# Designing a minibinder against the strands and loop of a SoxZ domain

Exposed β-strands pose a particular chemical problem. Their backbone offers hydrogen bonds that need precise alignment, while the side chains around them must be covered without being crowded. The site studied here combined such strands with an alanine-rich loop. It belonged to the sulphur oxidation protein SoxZ domain-containing protein of Burkholderiales bacterium RIFCSPHIGHO2_12_FULL_69_20.

Target sequence: MRTLIHGTDTLKRGVPGELRITLGHPMENGMRHDGYGNVVPRSIATRFECKLDGVLVLAADLYPAVAANPYIALWVRADGPGTLSFEWWGDWGFHHRETRAIQPT

Starting minibinder, 74 residues: SNLPREPLLRVVGPGKDGVRREIVVNRMEDDSVQAEVDGKAFEVDAAKFFDIARNKPLSDLVEFIVARAEELEQ

Here is the predicted structure of the unmutated complex.
């Protein structure tokens, strides 16, 4: 399972910049039947957090309506060097964390 | 009374304009979709909401909801 993160290298000091984050996740909503006729159990990402130096930038709670491979565009303003963190939680104990150092110009 | 039946989305954070908002969206007992932005509730187009949720970035869904909230403030 992969996270794609774009935009962290193009931030400008004091200017809101767009980050684009995709979580590679099936977002199985619990309504699908497999090739054997069994219901595929629900397994979704349920929460996302983005923080800059530990300060919350954006939090989202996600529910079954959200399609596979959730794609989040968010805006961050950074006034100097720092560390972004991106965290995901989900069903069945799913947890994933990424960090990115930033050097806004 | 028409109570929330199913949560659909919760987002807290700044939008494109940098203004922090808390957005909560629920499907209601009558199957309508109701959004609440910073405590103010309003109905949104259910078909449009789900189309965006399935096909577009989450920020587009947030902007759809915020735009409706601002429209109603007029």
């Amino acid at each position: 399972m992969r996270t794609l993160i774009h935009g962290t290298d193009t931030l400008k000091r004091g200017v809101p910049g767009e980050l684009r984050i995709t979580l590679g996740h099936p977002m199985e909503n619990g309504m699908r039947h497999d090739g054997y006729g069994n219901v595929v159990p629900r397994s979704i990402a349920t929460r996302f957090e983005c923080k800059l130096d530990g300060v919350l930038v954006l939090a989202a709670d996600l529910y079954p309506a959200v399609a596979a491979n959730p794609y989040i565009a968010l805006w961050v303003r950074a006034d100097g060097p720092g560390t972004l963190s991106f965290e995901w939680w989900g069903d069945w104990g799913f947890h994933h964390r990424e960090t990115r150092a930033i050097q806004p110009t | 009374s028409n109570l929330p039946r199913e949560p659909l989305l919760r987002v807290v954070g700044p939008g494109k304009d940098g203004v922090r908002r808390e957005i909560v969206v629920n499907r209601m007992e009558d199957d309508s979709v109701q959004a609440e932005v910073d405590g103010k509730a309003f109905e949104v187009d259910a078909a449009k909401f789900f189309d965006i949720a399935r096909n577009k970035p989450l920020s587009d869904l947030v902007e759809f909801i915020v735009a409706r909230a601002e429209e109603l403030e007029q």

All structures and binding effects below were predicted by a model, and none is an experimental finding.

At the start, the binder's first strand paired with target A59 and D61 through the backbone of V12 and R10. Binder P57, L58 and S59, leading into the second helix, lay against target Y71, I72 and A73. Each design was built on, and compared with, the best one so far, called the template. Replacements always refer to the binder.

## 1. V11→F

With V11→F in the first strand, the design scored above the starting sequence. Valine had touched target L58 and A60, whereas phenylalanine rested on L58 alone. The gain therefore did not come from reaching more residues; the broad ring may have covered this nonpolar patch better. This design became the template.

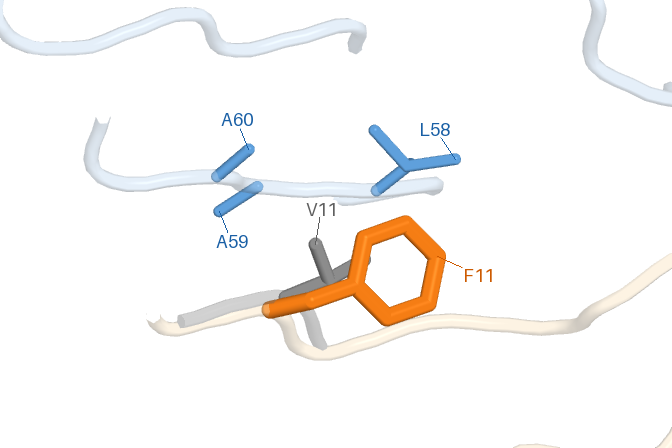
V11→F beside target L58, A59 and A60, with the old side chain gray, the new one orange and target residues blue. The close-ups each come from a single predicted structure, whose polar contacts are dashed; a bond that most other predictions lack is treated as absent in the text.

## 2. R54→L, K56→P, P57→I

The combination of R54→L, K56→P and P57→I scored far above the template. Binder K56, in the loop between the helices, had made no lasting contact. Proline there nestled against target V66 through P70 and formed a backbone hydrogen bond with Y71. Binder I57 kept the contact with target Y71, and L54 only grazed A67. Elsewhere, binder L58 reached target V66, and binder R20 bonded to the backbone of V57.

A rigid, nonpolar ring plausibly suited the target loop better than a flexible, charged lysine, although proline was not tested alone. All three replacements were carried forward.

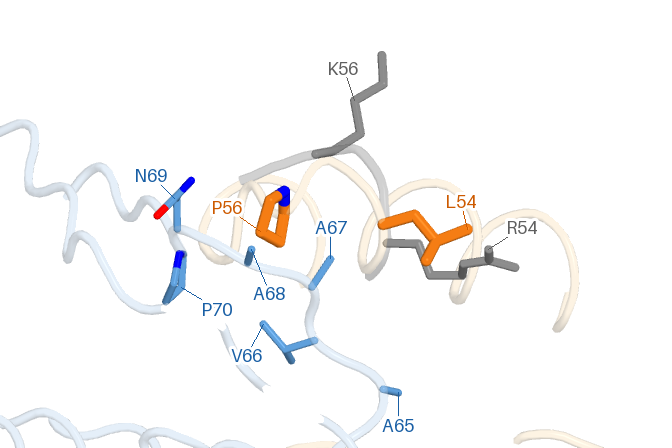
K56→P and R54→L beside the target loop from A65 to P70.

## 3. L9→S, F11→N, V12→R

Replacing L9→S, F11→N and V12→R gave a design that scored far below the template. The model could not place it reliably, so its contacts were unknown. Three nonpolar strand residues had turned polar, including the one covering target L58 and the one paired with A59, which may have undermined the pairing.

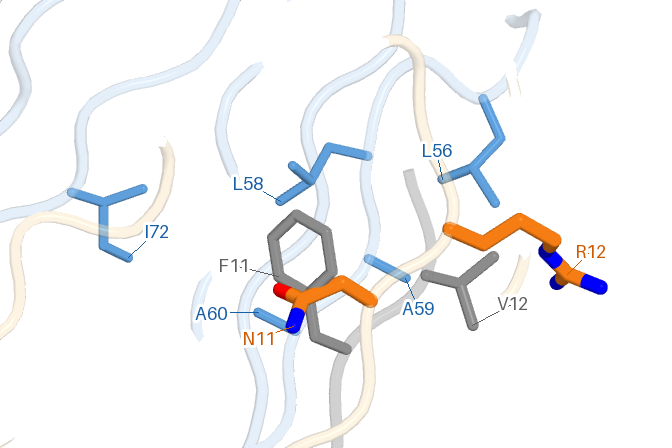
V12→R and F11→N with target L56, L58, A59, A60 and I72.

## 4. P7→K, R10→E, F11→W

Next came P7→K, R10→E and F11→W, which scored far below the template. No dependable binding arrangement emerged. In the template, these strand residues met target Y63, D61 and L58, respectively. Glutamate would have put negative charge beside D61, but that repulsion could not be separated from the other changes.

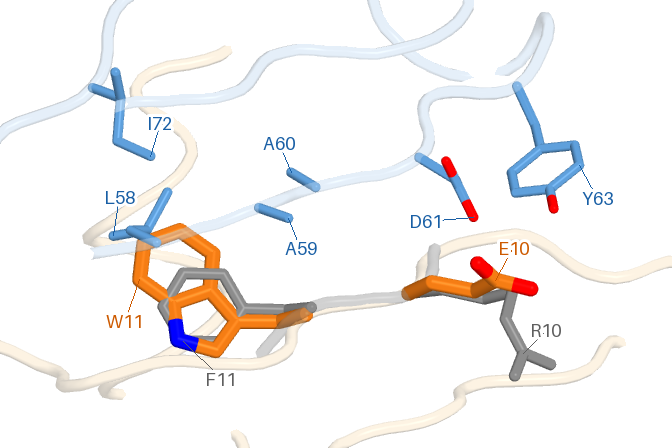
R10→E and F11→W, overlaid on the template's pose, with target L58, A59, A60, D61, Y63 and I72.

## 5. R5→K, V12→T, E70→R

The design carrying R5→K, V12→T and E70→R scored above the template. Binder T12 preserved the backbone bond to target A59 and also packed against that residue. Threonine is β-branched like valine and suits a strand. Positions 5 and 70 made no persistent target contact before or after, though they could have contributed indirectly. All three entered the template.

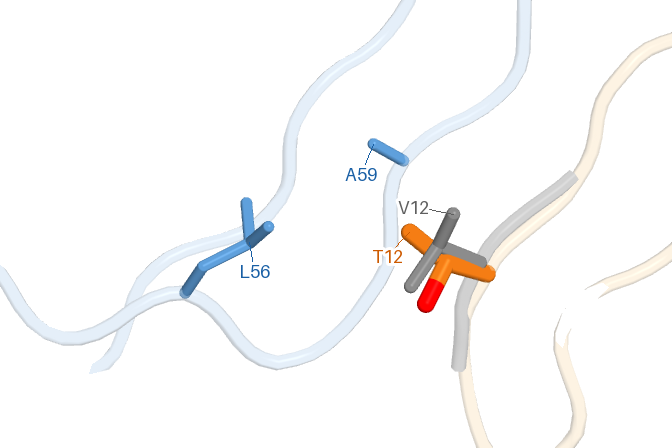
V12→T next to target L56 and A59.

## 6. L9→K, P14→K, L58→K

Three lysines, L9→K, P14→K and L58→K, scored far below the template, and the binder's placement became uncertain. Strand residues L9 and P14 had only brushed the target. Binder L58, however, had sat among target L62, V66, P70 and I72, where burying a charge would be expected to cost dearly.

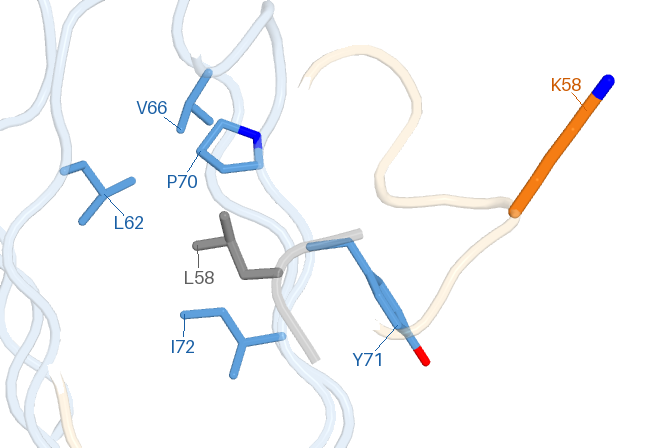
L58→K, overlaid on the template's pose, among target L62, V66, P70, Y71 and I72.

## 7. R10→N, T12→M, P14→I

Far below the template was where R10→N, T12→M and P14→I scored. Both backbone pairings survived. Binder N10 traded arginine's salt bridge with target D61 for hydrogen bonds to D61 and Y63, M12 packed on target L56 instead of A59, and I14 remained peripheral. Meanwhile, binder P56 lost target V66, A68 and N69. The new strand contacts apparently failed to offset the lost charge pairing and the looser hold on the loop.

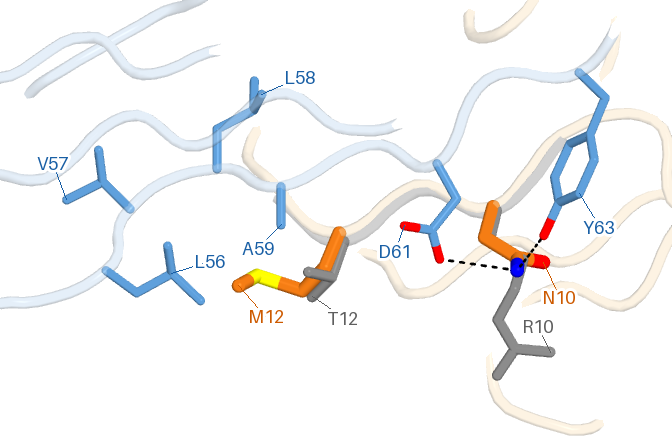
R10→N and T12→M with target L56 through A59, D61 and Y63.

## 8. L8→W, F11→L, S59→Y

When L8→W, F11→L and S59→Y were combined, the design scored far below the template. Its position on the target was unresolved. Binder L8 had skimmed target Y63, F11 had covered L58, and S59 had bonded to the backbone of A73. Tyrosine might have been too long to reproduce that bond, but either strand change could also have been responsible.

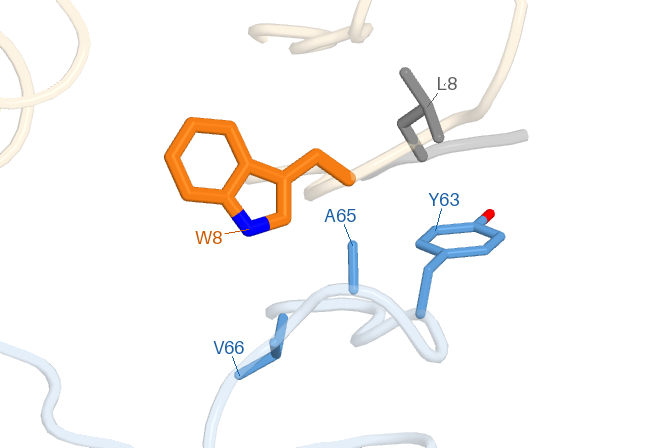
L8→W near target Y63, A65 and V66.

## 9. D38→N, V62→Y, A69→L

With D38→N, V62→Y and A69→L, the design scored above the template. None of these positions had held a steady target contact, and afterwards only Y62, in the second helix, lightly touched target L58. Binder F11 moved from target L58 to A60, T12 gained target L56, and R20 lost its bond to V57. These small shifts did not clearly explain the gain. The three replacements were kept.

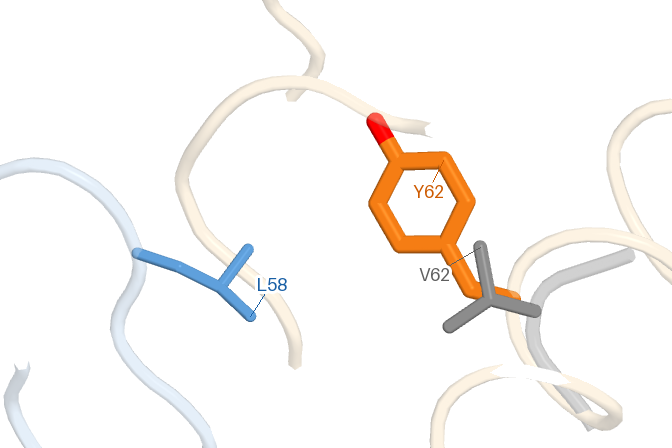
V62→Y beside target L58.

## 10. L9→H, K16→N, L58→G

The set L9→H, K16→N and L58→G scored far below the template and yielded no trustworthy complex. Glycine removed the side chain that had filled the target's nonpolar cluster around L62 and I72, and it also tends to destabilize helices. The change at 16 further removed the lysine that had lain on target W75, while L9 had been only marginal to the interface.

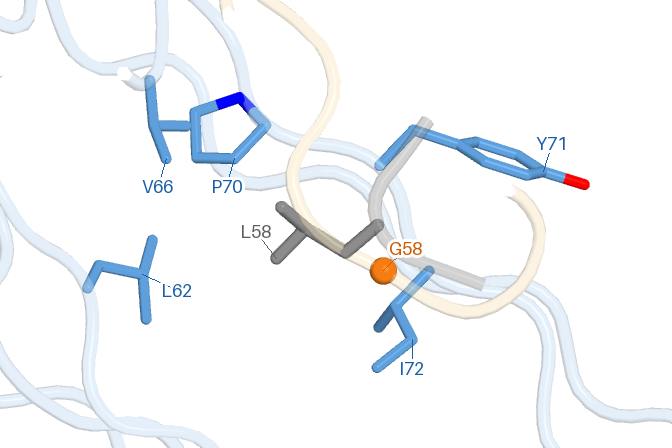
L58→G, overlaid on the template's pose, with target L62, V66, P70, Y71 and I72.

## 11. L8→F, F11→L, K16→R

Together, L8→F, F11→L and K16→R scored far below the template. The model found no convincing way to seat the binder. The old residues had grazed target Y63 and A65, packed on A60 and rested on W75, respectively. F11→L had also appeared in design 8, suggesting that nonpolar character alone was insufficient there, though it was never isolated.

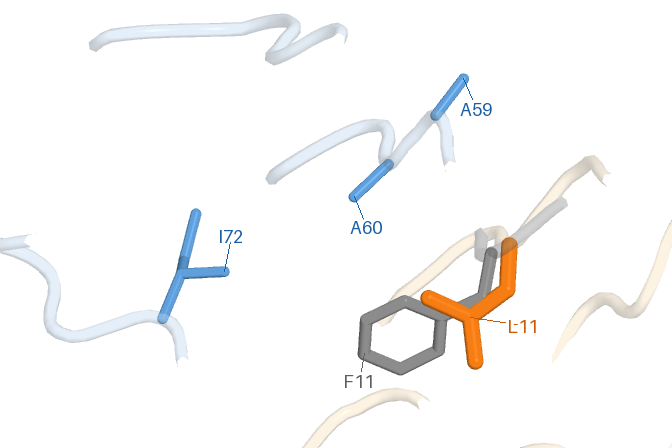
F11→L with target A59, A60 and I72.

## 12. L8→V, A53→M, Y62→Q

A design with L8→V, A53→M and Y62→Q scored far below the template, without a reliable placement. Binder L8 and Y62 had touched the target only lightly, but A53, in the first helix, had formed a backbone bond with target A67. Methionine may have crowded that close approach.

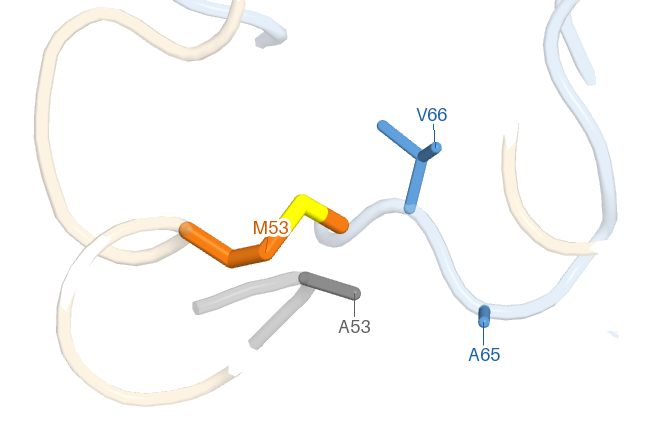
A53→M near target A65 and V66.

## 13. R10→W, T12→L, P56→L

Introducing R10→W, T12→L and P56→L produced a design that scored far below the template. Binder W10 spread over target R47, A59, A60 and D61, and F11 regained target L58, while L12 kept its backbone bond but lost target L56. At position 56, leucine retained the bond to target Y71 but packed only on A67. The bond from binder A53 to A67 and the contact from binder L58 to P70 disappeared too. As in design 7, extra strand contacts seemed a poor exchange for the loop.

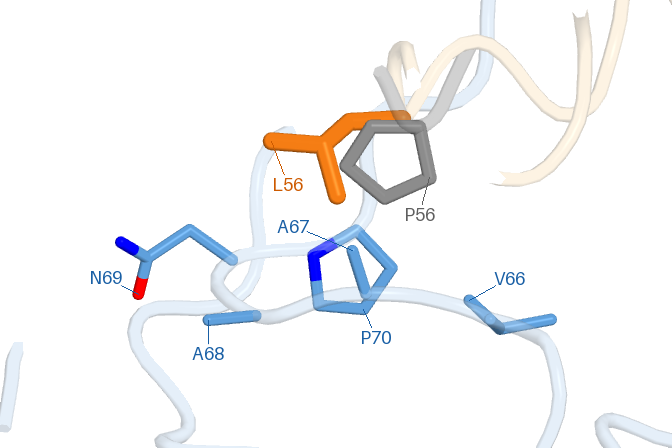
P56→L against target V66 through P70.

## 14. R20→Y

The single replacement R20→Y, in the second strand, scored about level with the template. Arginine had by then only brushed target L56 and V57, and tyrosine made no sustained contact. Little seemed to depend on this side chain, and the template kept R20.

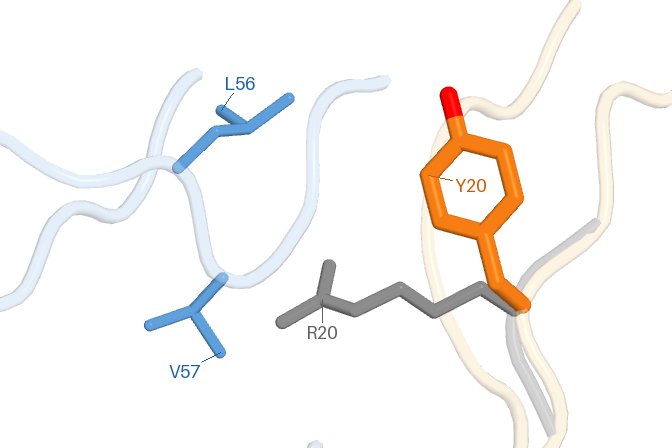
R20→Y near target L56 and V57.

## 15. R10→K, L58→V, E63→A

With R10→K, L58→V and E63→A, the design scored far below the template. Binder K10 maintained the contacts with target D61, and A63 gave up only a faint touch on W75. Binder V58, however, lost both the nonpolar cluster and the backbone bond to target Y71. The binder shifted, with T12 leaving target L56 and P56 leaving V66 and A67. Valine, shorter than leucine and less suited to helices, was the likeliest cause.

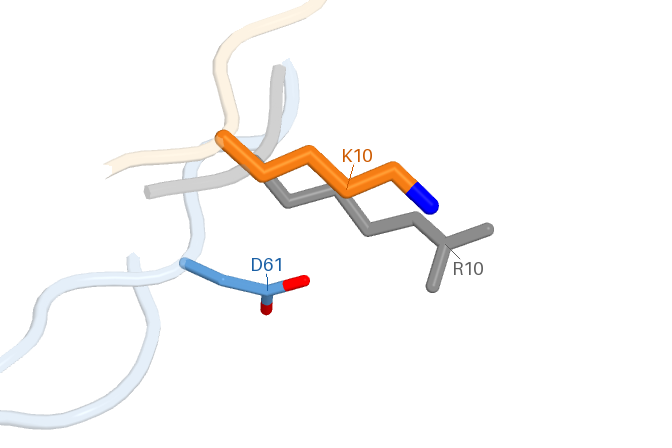
R10→K beside target D61.

## 16. F11→W, P14→Y, L54→V

The replacements F11→W, P14→Y and L54→V scored far below the template. Binder W11 lay on target L58 instead of A60, Y14 packed on V57 where proline had merely grazed it, and V54 stayed at the fringe. Binder P56 lost target N69. Such modest contact changes did not account for so large a drop.

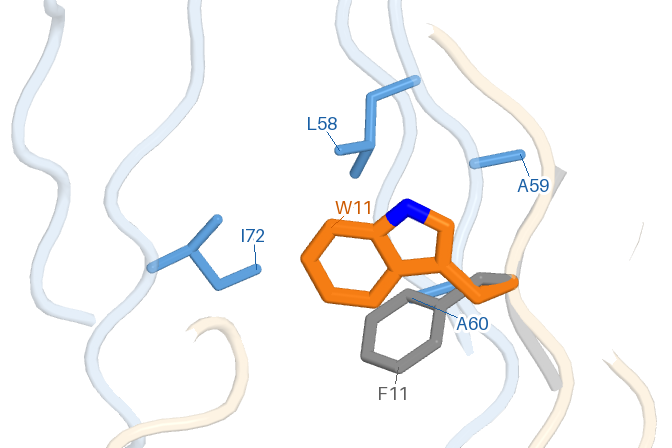
F11→W with target L58, A59, A60 and I72.

## 17. K16→R, P56→S, S59→E

Combining K16→R, P56→S and S59→E gave a design that scored far below the template. Binder R16 still rested on target W75. S56 kept the Y71 bond but exchanged proline's packing for hydrogen bonds to the backbone of target A67 and A68, and binder L58 lost P70. Binder E59 packed on target A73 and W75, but lacked serine's bond to A73 and approached the like-charged E18. Both lost packing and repulsion probably contributed.

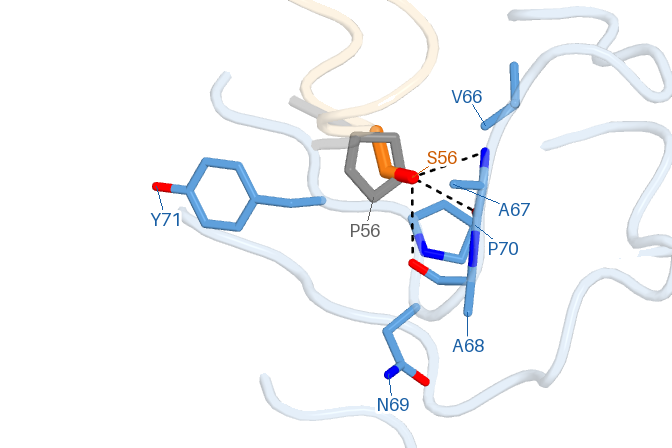
P56→S beside target V66 through Y71.

## 18. P7→F, L9→N, R20→N

The design with P7→F, L9→N and R20→N scored far below the template, and its binding mode was uncertain. Binder P7 had packed on target Y63, while L9 and R20 had been peripheral. Losing proline's rigidity or leucine's nonpolar bulk might have unsettled the first strand.

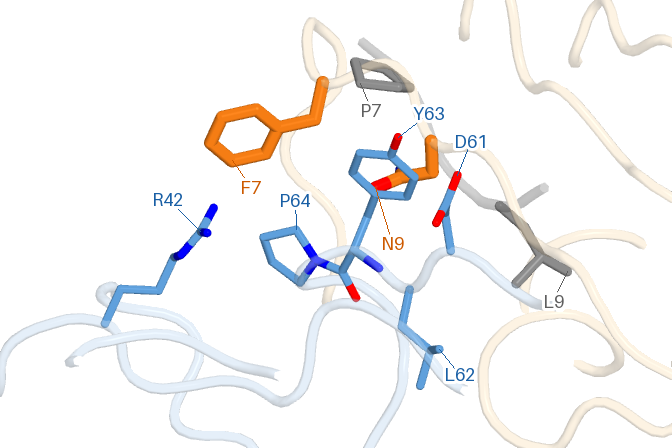
P7→F and L9→N, overlaid on the template's pose, with target R42 and D61 through P64.

## What the predictions favored

Design 9 was the best overall. It scored far above the start, had a confidently predicted interface, and carried the replacements from designs 1, 2, 5 and 9.

Final sequence: SNLPKEPLLRFTGPGKDGVRREIVVNRMEDDSVQAEVNGKAFEVDAAKFFDIALNPILSDLYEFIVARLRELEQ

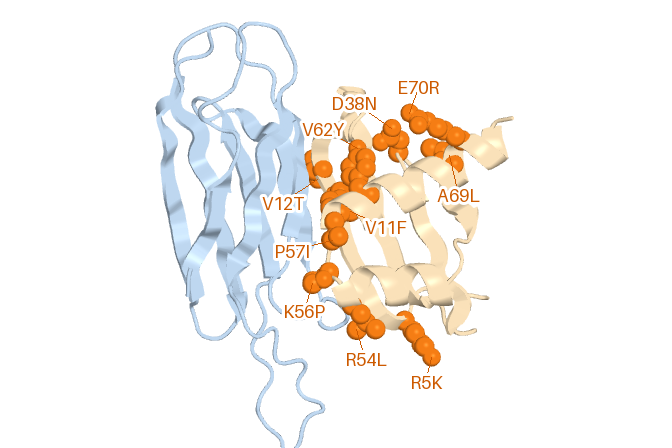
The final complex, with the target pale blue, the binder pale orange and side chains that differ from the start as orange spheres.

The predictions favored a binder that held the target's strands and loop together. Along the first strand, this meant backbone pairing with target D61 and A59, with arginine at binder position 10, phenylalanine at 11 and a β-branched threonine at 12. Binder P7, K16 and F50 covered target Y63, W75 and A65.

At the loop, the favored arrangement had a small residue at binder position 53, a rigid proline at 56 and a nonpolar residue at 57 against target Y71. Leucine at 58 filled the space among target L62, V66, P70 and I72, and a small hydrogen-bonding serine at 59 met A73.

Because most replacements came in groups, the cautions remain inferences. The predictions argued against charging or shrinking binder L58, giving up P56, placing acidic side chains near target D61 or E18, and adding strand contacts at the expense of packing on the loop.